# Designing a nanobody against a DUF192 domain-containing protein

The target is a DUF192 domain-containing protein from Pseudomonadota: MYRVDAEVAETSGRRAQGLMGRERLLPHEGMVFVFPEQRAHCMWMRNTPLPLSVAFIDEAGRIINIEQMQPHTEDNHCAARPARYALEMNLGWFAQKGLGPGATVRGLKALPPPQ

The starting nanobody, numbered sequentially along its chain: QVQLVESGGGLVQAGGSLRLSCAVSGRTLSNYFSGWFRQAPGKEREFVATIASRGDYTLYADSVKGRFTISRDTAKNMVFLQMNSLKIEDTALYYCAVREPDPNSRYFSWDDMSYWGQGTQVTVSS

Predicted starting complex, target first:
């Protein structure tokens, strides 16, 4: 079991901003996106200088797929099934912890509801 | 005006193959996210596959990974979906869609796709 100290992006504005412009995350820090609807969401790294991994997560808290994202790239990275959440961590964090599809992320239902 | 026209659907036996095509007119594909989506009867539309604007990155839904291949021909402004080893559960109306980039947003959902085709029916029989 691994703990994450995540900023919460529960509003439209916070989700749109994400980690754009952010130059540093400590190893256990990240951002959790809380989407209003469970859908096939896509992300890109425009204006995003940190190298990141993203885990797309379903409503049950299970990881659907994980994507590796290079800084300032404009490739789209999408959930392979409808996702309620996305968790962004420093690039490689999930692999280093041995976490992949089917792993469970706890604590998501205690987050602020999406706006 | 951007228009997307899908073709190549039809009836196929389980285990068979089909290739879907999407002709895009009105704009070039060079800077657009391109993807395939599907909607089975009584279900919501779901993601199938996406291809990056430069064609060097693809992502697939888990249910189709290893069986479906997305590709594009930017000179001809076309997107393709090669569907192999088809299963009954692949039966759906298949849509091509493209998204104009929003430089001020880290994400979009598929309800934010800029343009959609009308779809082409794929029916897989046993």
């Amino acid at each position: 079991m691994y703990r994450v100290d995540a900023e919460v992006a529960e509003t439209s504005g916070r989700r749109a901003q994400g980690l754009m412009g952010r130059e540093r995350l400590l190893p256990h820090e990240g951002m959790v996106f809380v989407f209003p609807e469970q859908r096939a969401h896509c992300m890109w790294m425009r204006n995003t200088p940190l190298p990141l991994s993203v885990a797309f997560i379903d409503e049950a808290g299970r990881i659907i797929n994980i994507e590796q994202m290079q800084p300032h790239t404009e490739d789209n990275h999408c959930a392979a099934r409808p996702a309620r959440y996305a968790l962004e961590m420093n690039l490689g964090w999930f692999a280093q912890k041995g976490l992949g599809p089917g792993a469970t992320v706890r604590g998501l239902k205690a987050l602020p509801p999406p706006q | 005006q951007v228009q997307l026209v899908e073709s190549g659907g039809g009836l196929v036996q389980a285990g068979g193959s089909l290739r879907l095509s999407c002709a895009v007119s009105g704009r070039t594909l060079s800077n657009y996210f391109s993807g395939w989506f599907r909607q089975a009867p009584g279900k919501e539309r779901e993601f199938v596959a996406t291809i990056a604007s430069r064609g060097d990155y693809t992502l697939y839904a888990d249910s189709v990974k290893g069986r479906f291949t997305i590709s594009r021909d930017t000179a001809k402004n076309m997107v393709f979906l090669q569907m192999n080893s088809l299963k009954i559960e692949d039966t759906a109306l298949y849509y091509c869609a493209v998204r104009e980039p929003d430089p001020n947003s880290r994400y979009f959902s598929w309800d934010d796709m800029s343009y959609w085709g009308q779809g082409t029916q794929v029916t897989v029989s046993s």

All structures and binding effects here are computed, and it would take experiments to confirm them.

## CDR2 position 57 and the CDR3 loop

The first design makes the replacement Tyr57Gln in the binder's CDR2, where the tyrosine has no lasting contact with the target. As modeled, it appears to leave binding about the same, so the starting nanobody remains the running best. Gln57 only grazes target Asn76, probably too lightly to matter.

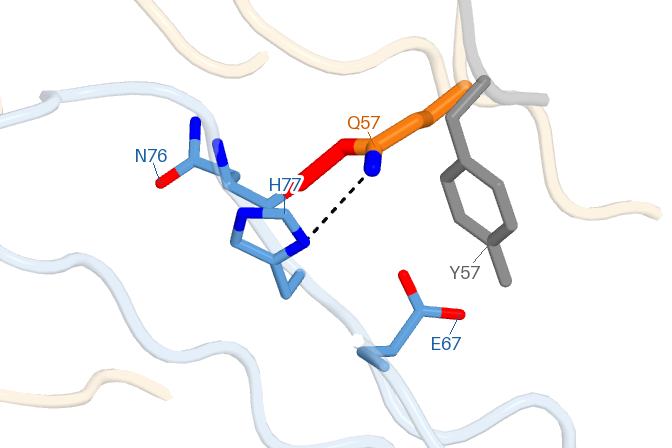
Tyr57Gln near target Glu67, Asn76 and His77, with the old binder overlaid on the new pose, the old side chain gray, the new one orange and target residues blue. Only one of the repeated predictions is pictured each time, with dashes for its possible hydrogen bonds; the text counts only contacts that most of the models share.

Tyr57Leu/Pro103Glu/Phe108Leu reaches into CDR3, where Pro103 rests on target Arg46 and Phe108 lies against target Cys42 and Asn76. Should these replacements be adopted, the target is expected to be held more weakly. Leu57 gains contact with target Cys78 and Glu103 forms a salt bridge to Arg46, but Leu108 keeps only the backbone hydrogen bond to Cys42. Losing the ring's packing may outweigh both gains.

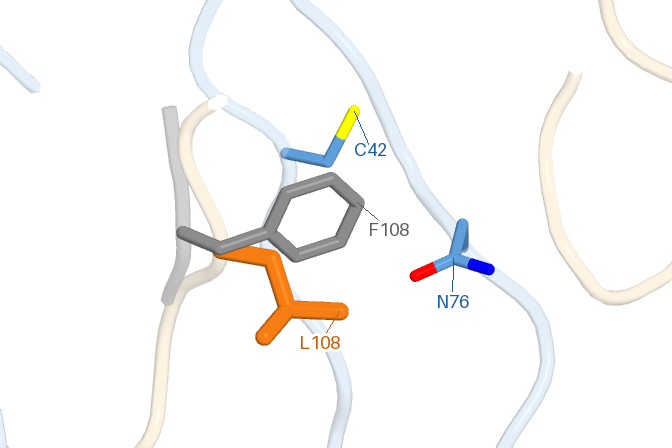
Phe108Leu beside target Cys42 and Asn76.

Next is Tyr57His/Ser105Asp/Asp111Asn. Ser105 touches target Ala16 and makes a backbone hydrogen bond to target Trp44, while Asp111 sits against target Arg39, near the like-charged Glu37. Together, these changes sharply decrease the binder's predicted affinity. No reliable bound structure emerges; a charge at the closely engaged position 105 is one possible cause.

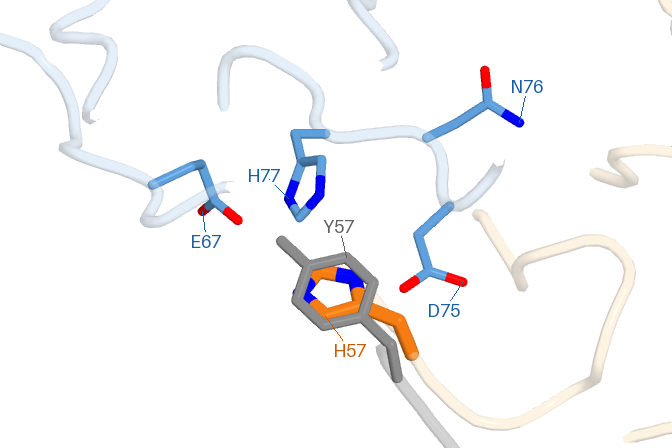
Tyr57His near target Asp75, Asn76 and His77.

Tyr57Ser/Ser109Asn/Trp110Arg revisits position 57 and replaces two CDR3 residues that lean on target Arg39. Checked in silico, it looks like an upgrade and becomes the running best. Ser57 hydrogen-bonds to the backbone of target Asn76, and Asn109 hydrogen-bonds to Arg39. Arg110 pairs backbone to backbone with target Ala40 and packs against Ala40 and Cys42. The added hydrogen bonds plausibly anchor both loops, though no single replacement can take the credit.

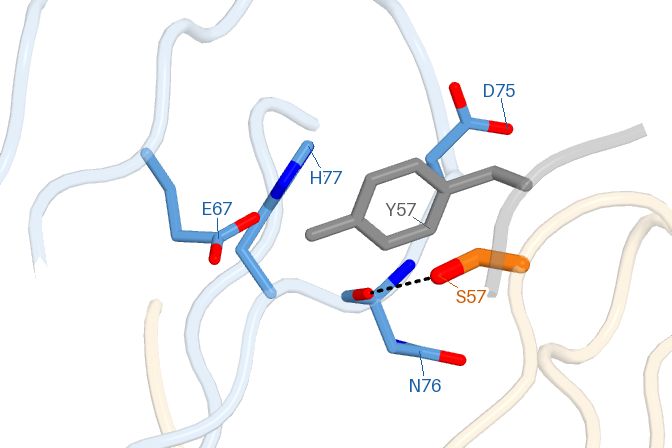
Tyr57Ser near target Asp75, Asn76 and His77.

## The middle of CDR3 and CDR1 position 33

Arg106Gly removes a CDR3 side chain that touches target Ala16 and Met20, hydrogen-bonds to the backbone of target Trp44 and forms a salt bridge with target Glu88. With glycine present, predicted binding is greatly diminished, and the nanobody has no dependable placement. Glycine could in principle keep the arginine's backbone bonds to Ala16 and Trp44, so the likely costs are the missing side chain and a floppier loop.

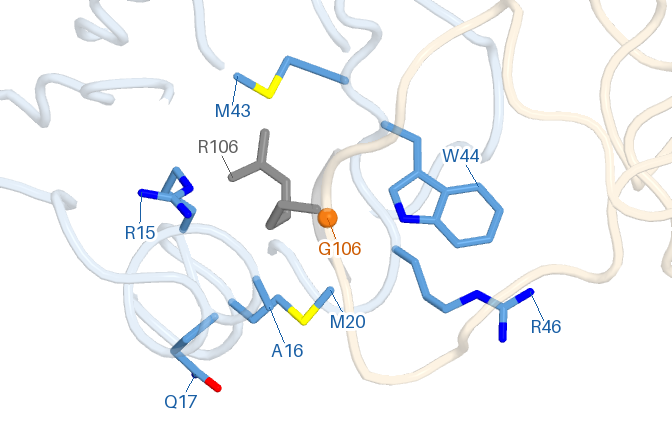
Arg106Gly among target Ala16, Met20 and Trp44.

In CDR1, Phe33Met swaps a ring resting on target Asn76 for a flexible chain. This replacement appears to impair modeled binding severely, leaving no trustworthy complex to inspect. Methionine is also hydrophobic, which suggests that the ring's shape matters.

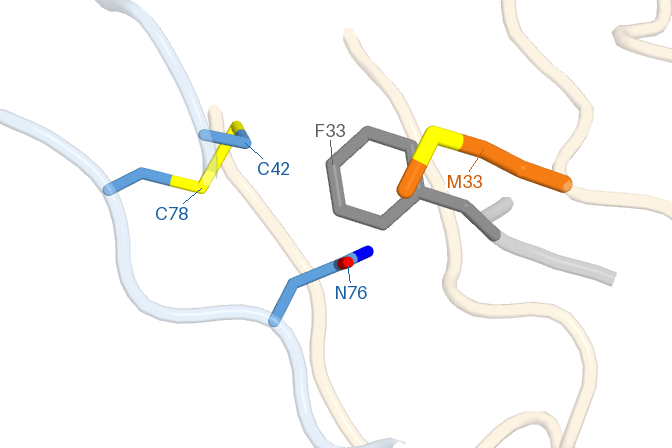
Phe33Met near target Cys42, Asn76 and Cys78.

Phe33Leu puts a branched side chain in place of the same ring at target Asn76. Should it be adopted, the target is predicted to be held far more weakly. The binding geometry is again uncertain, and leucine seems a poor substitute for a flat aromatic face.

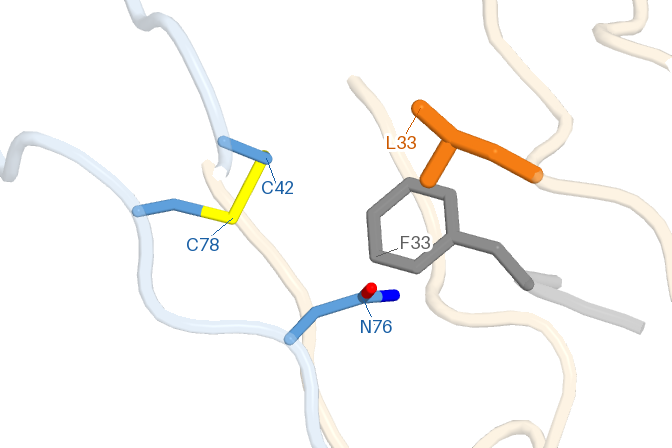
Phe33Leu near target Cys42, Asn76 and Cys78.

Asp102Gly/Tyr107His/Asp112Glu returns to CDR3. Asp102 brushes target Trp44, and Asp112 forms a salt bridge with target Arg39. Tyr107 hydrogen-bonds to target Arg15 and nestles among the target's Arg15, Ala16, Phe35 and Met43. The combination greatly decreases computed affinity. Without a credible bound structure, the cause is hard to assign, though Tyr107 has the most to lose.

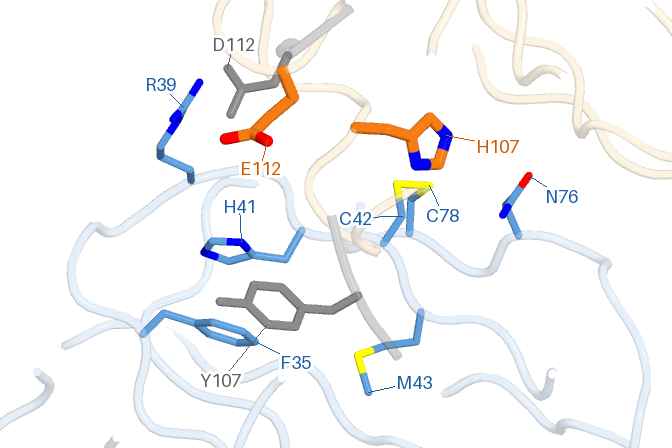
Tyr107His and Asp112Glu, overlaid on the earlier design's pose, with target Phe35, Arg39 and Met43.

Tyr107His alone changes that same tyrosine and keeps both aspartates. In silico, it looks like a major downgrade, with no convincing way to dock. This replacement is therefore damaging by itself. The smaller, more polar histidine probably cannot both fill the space by target Phe35 and Met43 and reach Arg15.

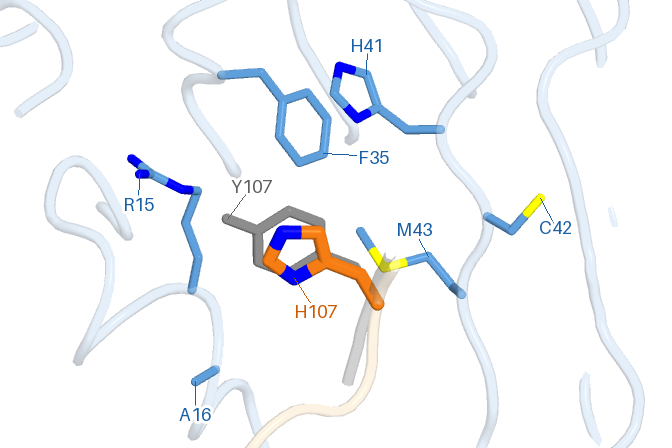
Tyr107His among target Arg15, Ala16, Phe35 and Met43.

Ser53Asn/Arg106Ser changes a CDR2 serine that skims target Glu74 and Asn76, along with the arginine that pairs with target Glu88. In their presence, modeled binding appears much diminished, and the interface is unresolved. Ser53Asn may contribute, but the result fits Arg106Gly: serine also lacks arginine's reach and charge.

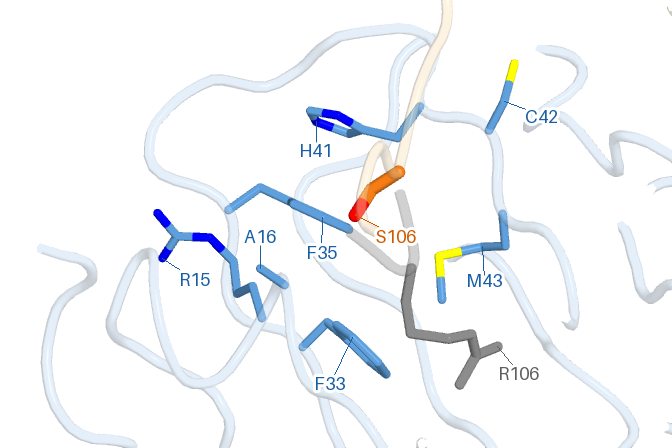
Arg106Ser, overlaid on the earlier design's pose, with target Arg15, Ala16 and Met43.

## Around target Trp44, Arg39 and Asn76

Pro101Leu replaces a CDR3 proline lying against target Trp44. In the model it appears to enhance binding, and it joins the running best. Leu101 touches the same tryptophan, so no new partner explains the gain. Leucine may cover the indole ring better, or removing proline may let the loop settle.

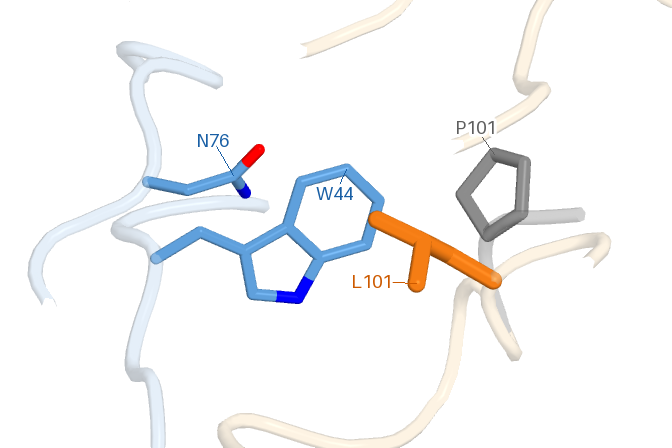
Pro101Leu with target Trp44 and Asn76.

Arg54His/Asn104Tyr/Asn109Tyr spans two loops. In CDR2, Arg54 forms a salt bridge with target Glu74, although it lies near the target's positive Arg46. In CDR3, Asn104 grazes target Ala16 and Met20, while Asn109 hydrogen-bonds to target Arg39 and the Ala40 backbone. Should the set be adopted, a weaker hold on the target is expected.

His54 trades the salt bridge for a hydrogen bond, and Tyr104 still makes only glancing contact. Tyr109 packs against target Arg39 and His41 without the asparagine's hydrogen bonds. The extra bulk apparently does not repay the lost polar interactions.

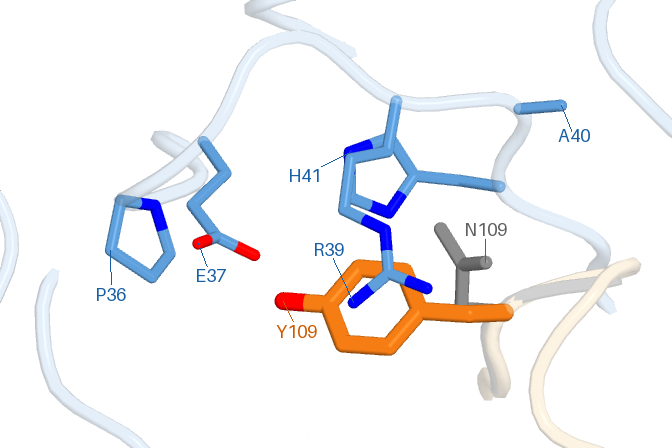
Asn109Tyr beside target Arg39, Ala40 and His41.

Phe33Leu now comes up with Leu101 in place, again removing the ring that meets target Asn76. The change decreases predicted affinity, though less drastically than before. This time there is a structure to read: Leu33 scarcely reaches Asn76, and binder Asn109 loses its hydrogen bond to the backbone of target Ala40. The ring may thus help seat CDR3 as well.

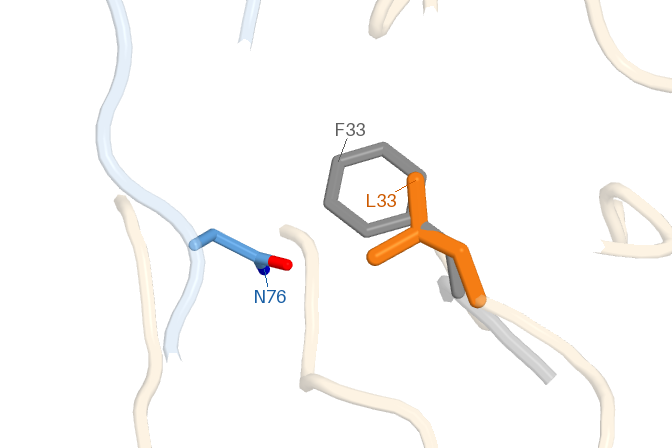
Phe33Leu beside target Asn76.

Arg99Lys alters a CDR3 residue with no consistent target contact. Checked computationally, it looks like a wash, and the running best keeps its arginine. Lys99 also stays off the target and preserves the charge, which probably explains why so little changes.

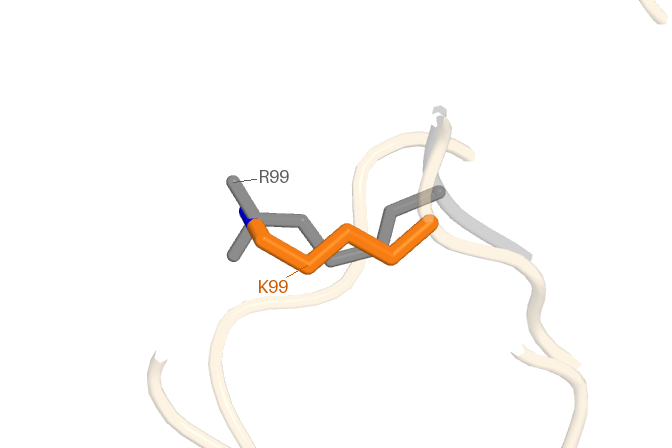
Arg99Lys, with no target residue close enough to draw.

In Gly55Leu/Phe108Tyr/Asn109Asp, the outgoing CDR2 glycine just brushes target Asp75. Phe108 lies against target Cys42 and Asn76, and Asn109 bonds to target Arg39 and Ala40. With these replacements present, computed binding appears diminished.

Several contacts are new: Leu55 meets target Glu74, Tyr108 hydrogen-bonds to Asn76, and binder Asn31 reaches target Trp44. Asp109 forms a salt bridge with Arg39 and a hydrogen bond with target His41. However, the binder loses position 108's packing on Asn76, position 109's bond to Ala40, Arg54's packing on Glu74 and Asp112's salt bridge to Arg39. Leu55 and Asp109 may simply be taking partners from their neighbors.

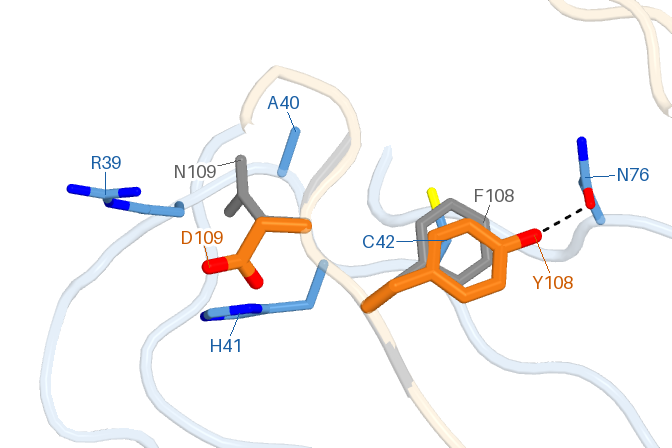
Phe108Tyr and Asn109Asp with target Arg39, His41, Cys42 and Asn76.

Asn104Asp/Tyr107Ser changes the asparagine that skims target Ala16 and Met20 and the tyrosine set against target Arg15, Ala16 and Phe35. Modeling this pair suggests severely impaired binding, with no well-defined complex. The new charge at 104 could play a part, but after Tyr107His, losing the tyrosine is the likelier cause.

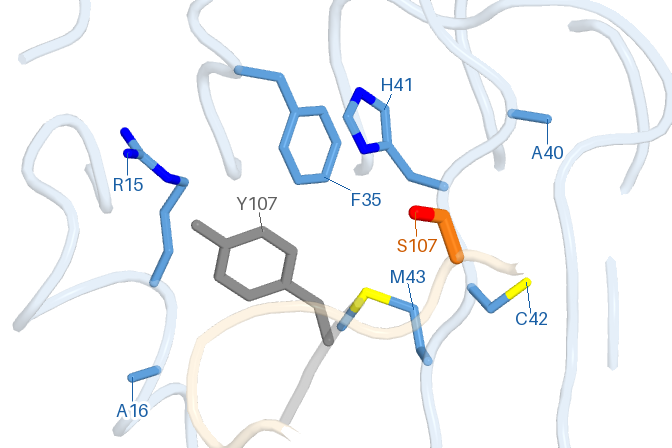
Tyr107Ser, overlaid on the earlier design's pose, with target Arg15, Ala16 and Phe35.

Asn31Thr/Phe33Tyr lies in CDR1, where Asn31 has no stable target contact and Phe33 rests on target Asn76. Should the pair be adopted, the target is predicted to be held more tightly, so this becomes the running best. Thr31 stays clear of the target and Tyr33 still rests on Asn76. These contacts do not explain the gain or show which replacement supplies it, but they fit a preference for an aromatic ring at 33.

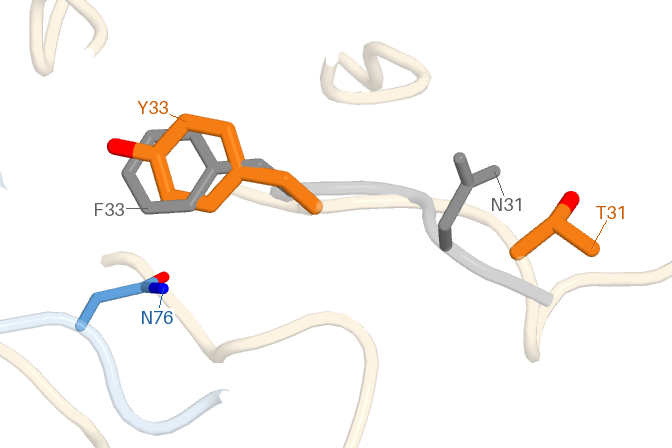
Phe33Tyr and Asn31Thr with target Asn76.

## The whole interface

The best design overall carries Asn31Thr/Phe33Tyr/Tyr57Ser/Pro101Leu/Ser109Asn/Trp110Arg. It is predicted to bind far better than the starting nanobody, and its interface is modeled with confidence.

Its sequence: QVQLVESGGGLVQAGGSLRLSCAVSGRTLSTYYSGWFRQAPGKEREFVATIASRGDSTLYADSVKGRFTISRDTAKNMVFLQMNSLKIEDTALYYCAVRELDPNSRYFNRDDMSYWGQGTQVTVSS

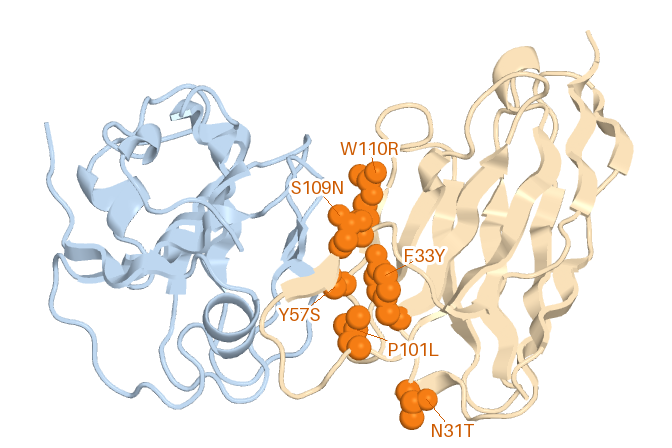
The final complex, with the target pale blue, the binder pale orange and side chains that differ from the start as orange spheres.

The predictions favor a binder whose CDR3 carries the interface, bonding backbone to backbone with target Ala16, Ala40, Cys42 and Trp44. At its center, they favor a long, positive arginine at 106 to reach target Glu88, and a tyrosine at 107 to bond with target Arg15 and pack against Phe35 and Met43. They also favor an aromatic ring at 33 against target Asn76, and leucine over proline at 101 against target Trp44.

Other preferences rest on combined replacements and are less certain. These are phenylalanine at 108, a small hydrogen-bonding serine at 57, asparagine at 109 and arginine at 110 along target Arg39 and Ala40, and salt bridges from binder Arg54 and Asp112 to target Glu74 and Arg39, respectively.

The predictions argue against shrinking binder residues 106 or 107, putting a nonaromatic side chain at 33, and adding contacts at the expense of those already in place.